The binder covered a patch of dihydroorotate dehydrogenase from Rhodobacterales where helices meet β-strands. The helices presented several aspartates, an arginine, a tryptophan and a leucine, while the strands offered hydrophobic side chains.

Target sequence: MIIYKILRADEWAYLRDNGKSKGAPIDIEDGYIHFSTAETIVETANKYFKNEDDLMLLAFNDADFGKNLIYEKSRGNQLFPHLYEELNLDDALWIKPLPSKGNSHVFPKDLQ

Starting design, an 85-residue minibinder: MSMEEKIRKAYKNPKRALKLIILYRLAKKNISPELMKRILEMLANPEFVTPKAILYKLLKEFPEKAEEIEKLKEKYEKEAKKAFQ

Computed backbone of the complex, before any changes:
Amino acid sequence: MIIYKILRADEWAYLRDNGKSKGAPIDIEDGYIHFSTAETIVETANKYFKNEDDLMLLAFNDADFGKNLIYEKSRGNQLFPHLYEELNLDDALWIKPLPSKGNSHVFPKDLQ
Amino acid sequence: MSMEEKIRKAYKNPKRALKLIILYRLAKKNISPELMKRILEMLANPEFVTPKAILYKLLKEFPEKAEEIEKLKEKYEKEAKKAFQ
Repeated sequence: MIIYKILRADEWAYLRDNGKSKGAPIDIEDGYIHFSTAETIVETANKYFKNEDDLMLLAFNDADFGKNLIYEKSRGNQLFPHLYEELNLDDALWIKPLPSKGNSHVFPKDLQ
Repeated sequence: MSMEEKIRKAYKNPKRALKLIILYRLAKKNISPELMKRILEMLANPEFVTPKAILYKLLKEFPEKAEEIEKLKEKYEKEAKKAFQ
């Protein structure tokens, strides 16, 4: 299944320049990388990235992480992918800007 | 300016640039012109590509060439491992 990470400009710059990252500040605080699915990514963007510009959207295959990726309940009754290792840029399937539009963002069509 | 020089100039991280150069060199020797043309198009925007992203996109766009693309992937993985030991 394809899973997604939204990065702020400085978080993307760090990952781009170093090839690896422990994630955003919240990921470091929680001890794992937070991902979204196609079903949760829009709500995540609206809740935590509202009115933010210069975002990047990265896609990953959950199968590439093996046992270090665990689906755990978080907000509500939904399962969210959590990665218990560093994020590696070499695992990215694609990297795209996530432009803002009004109070939301413009996602690529056909998120899977 | 050669494609390899363009790749080196496009990245701040020389390890990222080298990974793409390895893929480029292997592709140039080993794959059909149709696949090579597509790789060159993706390399025109090097900031947003990785070797995995290129190979993933090729498999999506050319499923009928999967054997050729998987062979390229295997060669890339071997050469990258040697280069970054």

All structures and binding effects described here came from computation rather than measurement. Residues belong to the binder unless identified as the target's.

In the starting design, loop residues K12 and N13 met target D17, while R16 and K19 in helix 2 met target L89 and D90, respectively. A later loop set F48 against target W12 and M56, and T50 against target L89. In helix 4, K52 formed salt bridges with target D64 and D91, and Y56 lay on target L93. Each variant was compared with the reference, the best design up to that point.

## Variant 1

K9E/L23F/F48S/K52R ranked far lower than the starting design. Serine removed the ring that had covered target W12 and M56, and arginine reshaped the positive group facing target D64 and D91. K9 and L23 had made no steady target contact. The variant could not be placed reliably on the target, so lost aromatic packing was only a plausible cause.

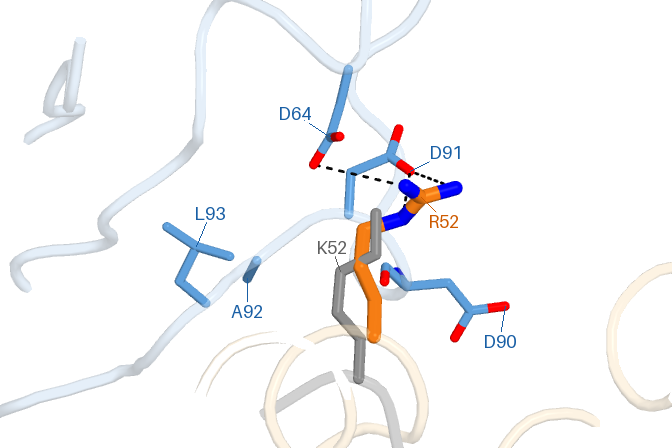
K52R near target D64 and D91, with the old side chain gray, the new one orange and target residues blue. In every panel, a dashed line is a polar contact in that particular model; the description keeps to bonds found in a majority of the models.

## Variant 2

N13E/R16K was predicted to bind worse. N13 had hydrogen-bonded to the backbone of target D17, and R16 had rested on target L89. Glutamate may have been repelled by the aspartate, and lysine lacks arginine's flat packing surface, but no dependable complex emerged to support either idea.

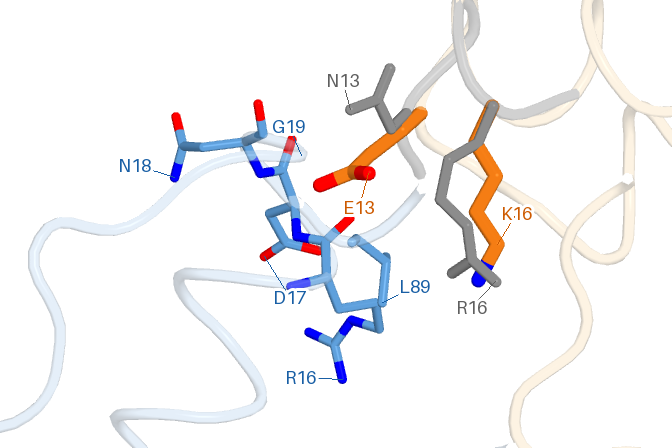
N13E/R16K laid onto the reference pose, near target D17 and L89.

## Variant 3

N13T/R16L/F48V/K60G was expected to be a much weaker binder. The replacements altered side chains that had met target D17, L89, W12 and M56, and put glycine, a poor helix former, into helix 4. Either poorer packing or a looser helix could have contributed; the binding geometry remained uncertain.

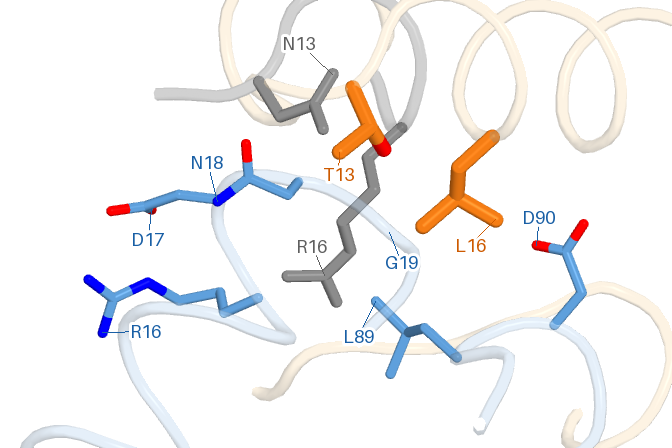
N13T/R16L beside target D17, L89 and D90.

## Variant 4

N13Y/K19M/E47Q/F48I ranked lower. Methionine could not reproduce the salt bridge from K19 to target D90, tyrosine added bulk beside target D17, and isoleucine offered target W12 no ring. With the variant's position unresolved, these possible costs could not be separated.

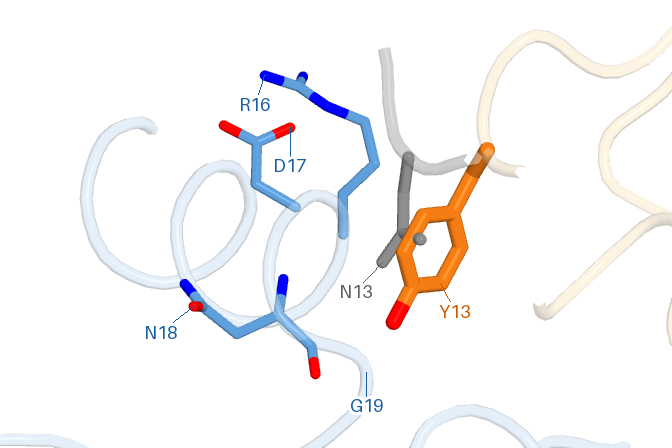
N13Y near target R16, D17 and N18.

## Variant 5

F48Y/K52Q was predicted to be strongly deleterious. Tyrosine added a hydroxyl to a ring that had occupied a hydrophobic site, and glutamine removed the charge paired with target D64 and D91. Both were reasonable suspects, although the new contacts could not be established.

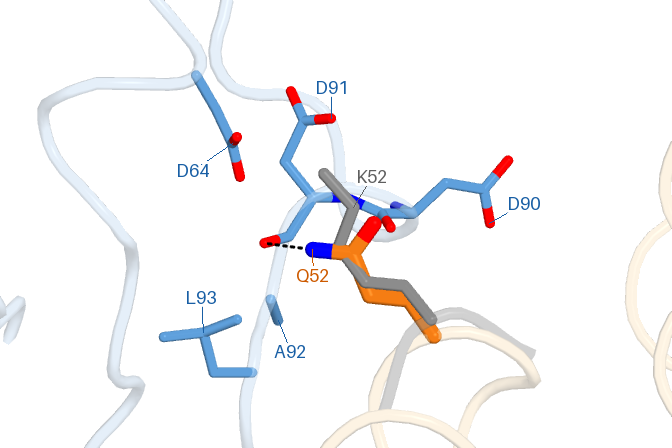
K52Q near target D64, D91 and L93.

## Variant 6

S32D/A53M/K57D/K60Q was predicted to bind better. A53 in helix 4 had only grazed target A92 and L93, whereas M53 packed against both and reached target W94 and I95. A long, flexible, nonpolar side chain can follow the contours of such a strand.

D32, D57 and Q60 made no steady target contact, so methionine was the likeliest contributor, though it was not tested alone. The gain came despite the loss of the N13 hydrogen bond, K19 packing on target D90 and the salt bridge from K52 to target D91. This variant became the reference, with all four replacements carried forward.

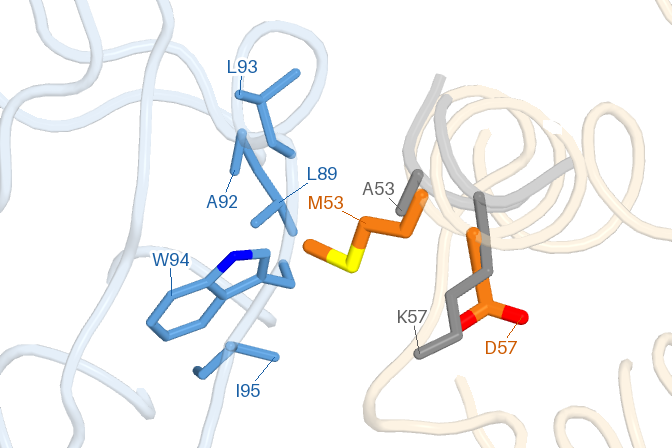
A53M/K57D with target A92, L93, W94 and I95.

## Variant 7

K52M/M53R ranked far below the new reference. K52 had still paired with target D64, and M53 had covered the hydrophobic strand. Reversing the order of charged and nonpolar side chains probably mismatched both sites, and no reliable binding mode was found.

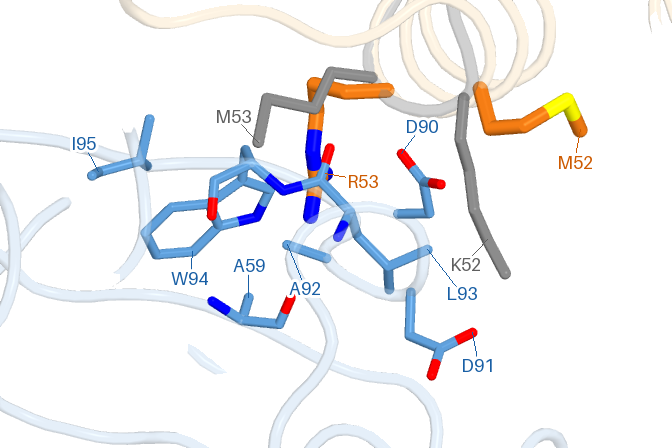
K52M/M53R laid onto the reference pose, near target D91, L93 and W94.

## Variant 8

For K19R/T50W, much worse binding was predicted. Arginine retained the charge with which K19 had engaged target D90, but tryptophan was far larger than the threonine that had touched target L89. Crowding was one possible explanation, which the poorly defined complex could not confirm.

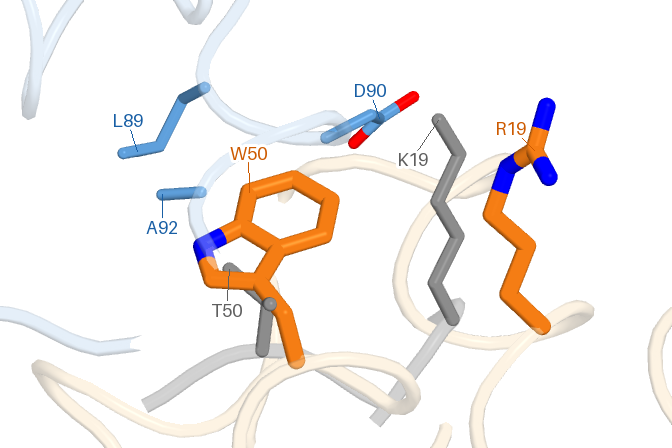
K19R/T50W beside target L89, D90 and A92.

## Variant 9

E47Y/K52E/M53W/Y56S was expected to be a far weaker binder. Glutamate reversed the charge facing target D64, tryptophan replaced the pliable M53 with a rigid ring system, and serine removed the ring that had lain on target L93 and W94. Any of these could have accounted for the lack of a well-defined complex.

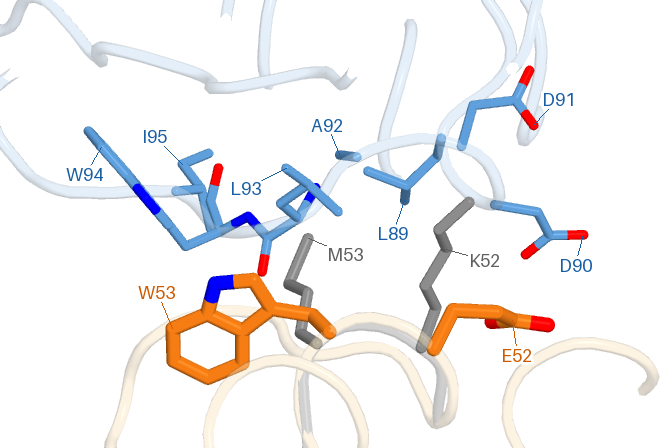
K52E/M53W laid onto the reference pose, near target D91, L93 and W94.

## Variant 10

E47H/F48R/K52H/M53I ranked much lower. Arginine brought charge to the position facing target W12 and M56, while histidine, mostly uncharged at neutral pH, was probably a poor partner for target D64. Isoleucine kept position 53 nonpolar but shortened its reach. The resulting contacts were uncertain.

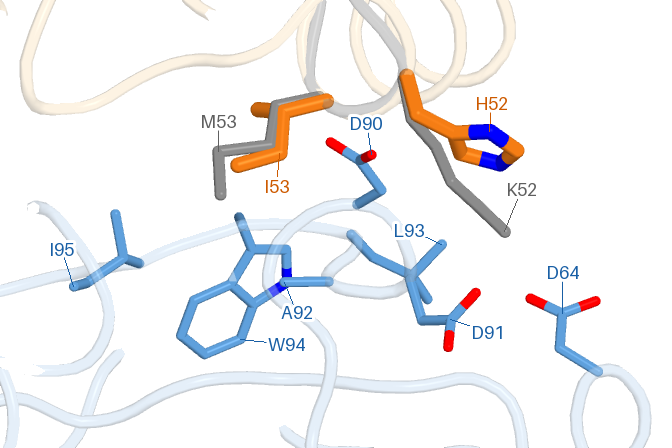
K52H/M53I laid onto the reference pose, near target D64, D91 and L93.

## Variant 11

The pair M53S/Y56Q was predicted to be highly deleterious. M53 and Y56 had jointly covered target L93 and W94. Smaller, polar side chains would be expected to bury less of that surface, and the variant found no convincing position on the target.

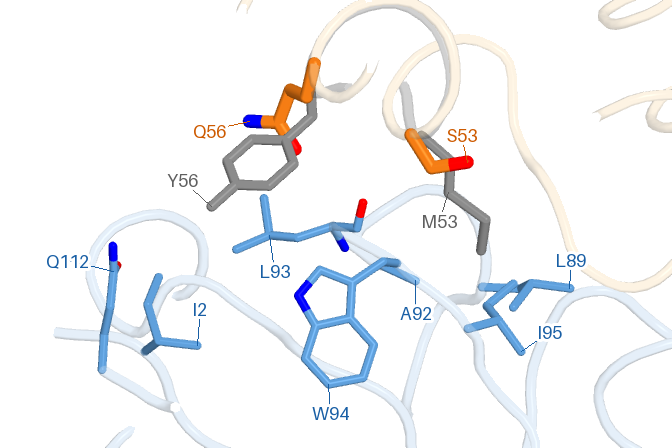
M53S/Y56Q with target L93, W94 and I95.

## Variant 12

R16A/F48S was predicted to bind far worse. In the reference, R16 had packed against target G19 and L89 and formed a salt bridge with target D90, while F48 had covered target W12 and M56. Neither A16 nor S48 kept a steady target contact. The short side chains apparently could not span the gap, although the cost of each was not isolated.

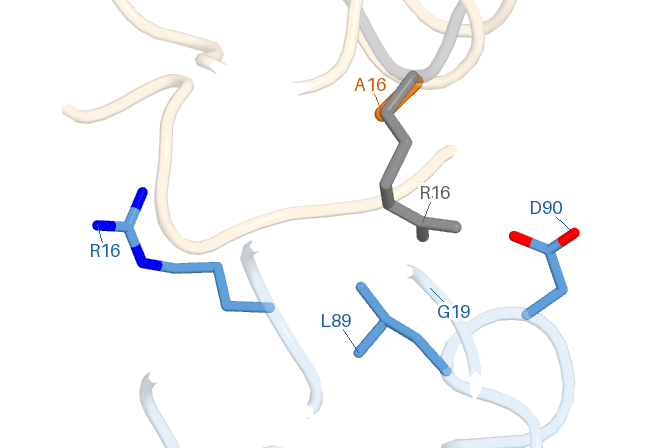
Binder R16A near target G19, L89 and D90.

## Variant 13

E47M/T50I/M53R/Y56K ranked far lower. Two side chains that had packed on target L93 and W94 became positively charged, and burying charge against nonpolar groups is generally costly. The replacements near target R16 and L89 may also have mattered, since the arrangement of the complex was left in doubt.

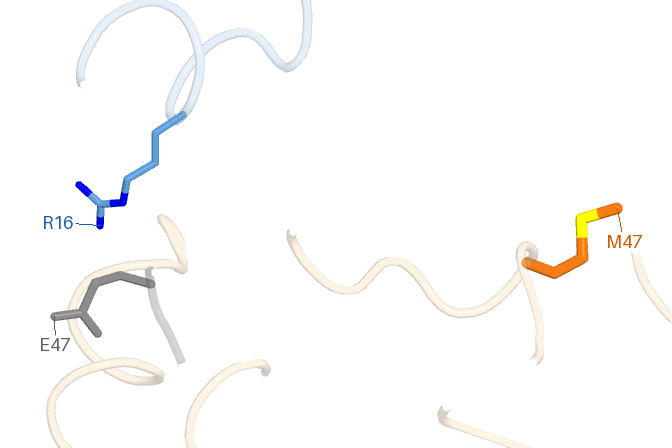
E47M laid onto the reference pose, near target R16.

## Variant 14

A much weaker binder was expected from A10E/M53Y. A10 had only brushed target R16, whereas M53 had fitted against target A92 through I95. A stiff tyrosine ring may have suited that surface less well than methionine, but there was no trustworthy model of the complex to show this.

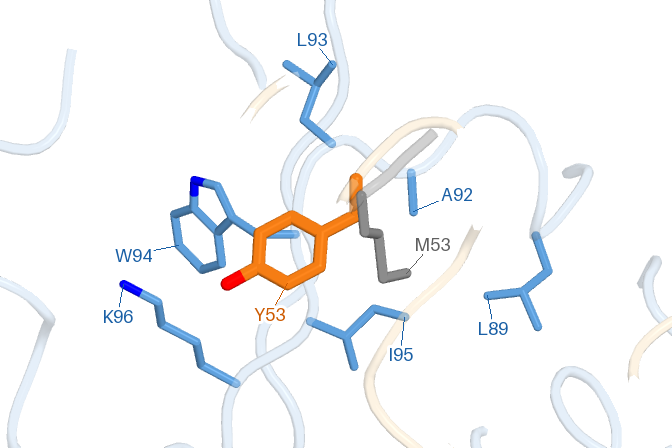
M53Y beside target A92, L93, W94 and I95.

## Variant 15

K52R/M53T was predicted to be strongly deleterious. R52 kept the salt bridge to target D64 and added one to target D91. T53 still touched target L93, W94 and I95 but no longer packed on target A92. Threonine's shorter, more polar side chain may have buried the strand less effectively, or arginine may have carried a cost of its own. An extra salt bridge did not guarantee a higher rank.

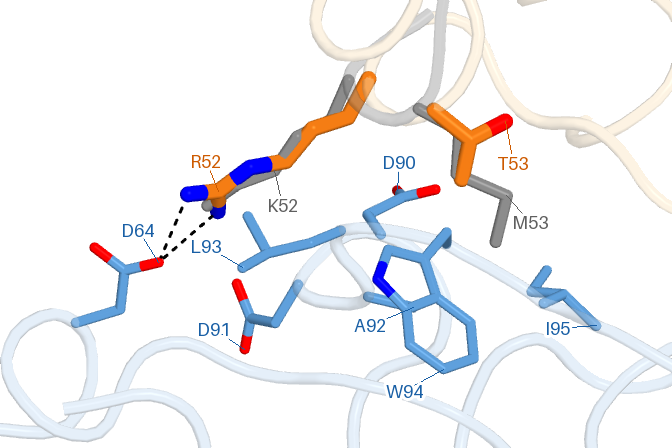
K52R/M53T with target D64, D91, A92 and L93.

## Variant 16

A10K/E47Q/F48A/K52E ranked much lower than the reference. Alanine removed the ring that had met target W12 and M56, and glutamate put negative charge where K52 had faced target D64 and D91. Lost packing and repulsion were likely causes, though the variant could not be positioned with confidence.

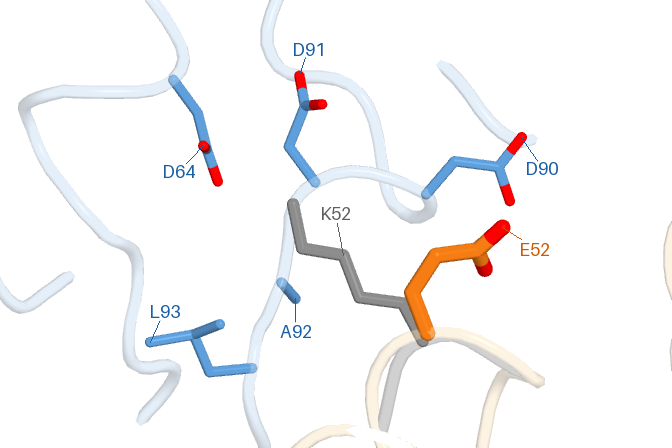
K52E laid onto the reference pose, near target D64 and D91.

## Variant 17

K12F/R16P was predicted to bind worse. K12 had packed and formed a salt bridge with target D17, which F12 scarcely reached. P16 lost the contacts with target G19, L89 and D90. Giving up two positive charges beside target aspartates plausibly explained the decline, and proline may also have disturbed helix 2.

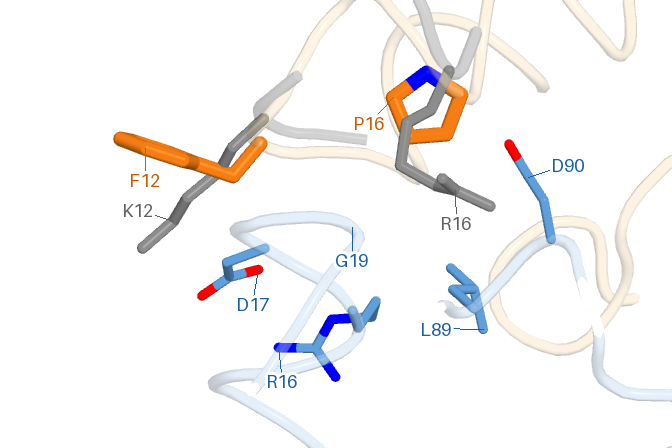
K12F/R16P near target D17, G19, L89 and D90.

## Variant 18

R8K/Y11A was expected to be a far stronger binder. The two positions, both in helix 1, offered no direct explanation: residue 8 had no steady target contact before or after, and residue 11 only skimmed target R16 in either form.

The differences appeared elsewhere. K12 shifted its packing from target D17 to target R16, N13 regained its hydrogen bond to the backbone of target D17, and E47 formed a salt bridge with target R16. Removing the bulky tyrosine may have let these groups settle around the target helix, although the two replacements were not separated. Both were carried forward into the new reference.

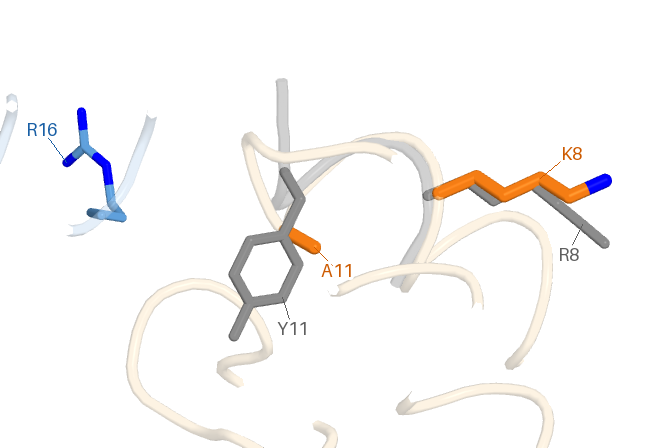
R8K/Y11A with target R16.

## Variant 19

I39F/E74K ranked far lower than that reference. Neither position, in helices 3 and 5 respectively, contacted the target steadily before or after. Nevertheless, binder R16 lost its hydrogen bond to the backbone of target R16. This suggested an indirect effect through the binder's fold, but the contacts did not explain so large a drop.

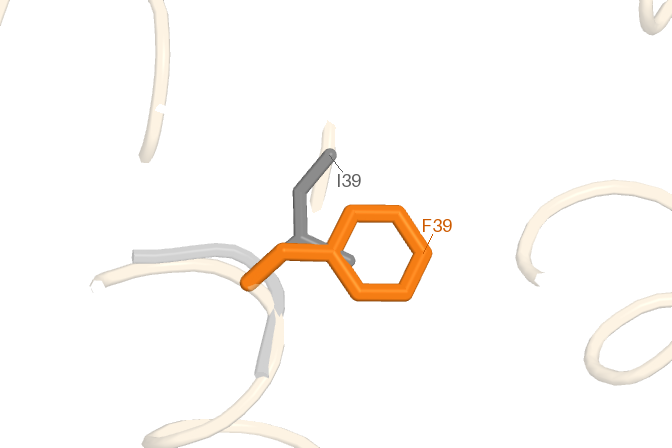
I39F, with no target residue close enough to be drawn.

## The design and its interface

The best design was variant 18, which carried R8K/Y11A/S32D/A53M/K57D/K60Q. It ranked far higher than the starting design, and its interface was predicted with confidence.

Final sequence: MSMEEKIKKAAKNPKRALKLIILYRLAKKNIDPELMKRILEMLANPEFVTPKMILYDLLQEFPEKAEEIEKLKEKYEKEAKKAFQ

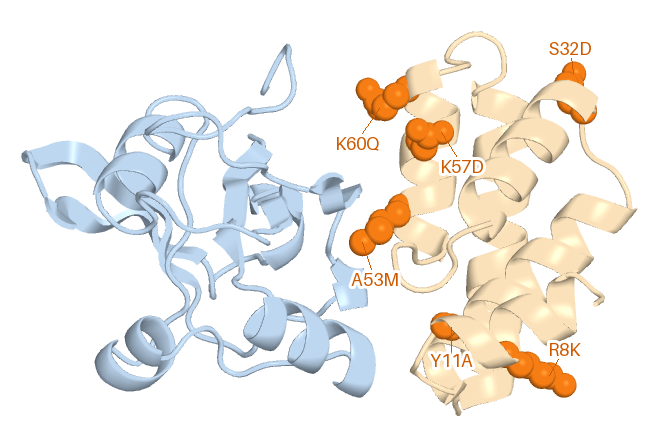
The whole final complex, with the target pale blue, the binder pale orange and side chains that differ from the start as orange spheres.

The predictions favored hydrophobic packing bordered by complementary charges. The packing came from a flexible methionine at 53 against target L89 and A92 through I95, an aromatic ring at 56 on target L93 and W94, phenylalanine at 48 on target W12 and M56, and a compact threonine at 50 on target L89. Lysines at 19 and 52 paired with target D90 and D64, and glutamate at 47 with target R16, against which K12 also packed. N13 and binder R16 supplied hydrogen bonds to the backbone of the target helix. Alanine at 11, together with lysine at 8, was favored beside this polar region.

The predictions disfavored variants that replaced F48, removed or reversed the charge at 52, shortened binder R16, or exchanged M53 for a charged, small polar, branched or aromatic side chain. Because these replacements always came with others, they indicated tendencies rather than individual effects. Positions with little or no target contact also called for care, since changes there moved predicted binding sharply in both directions.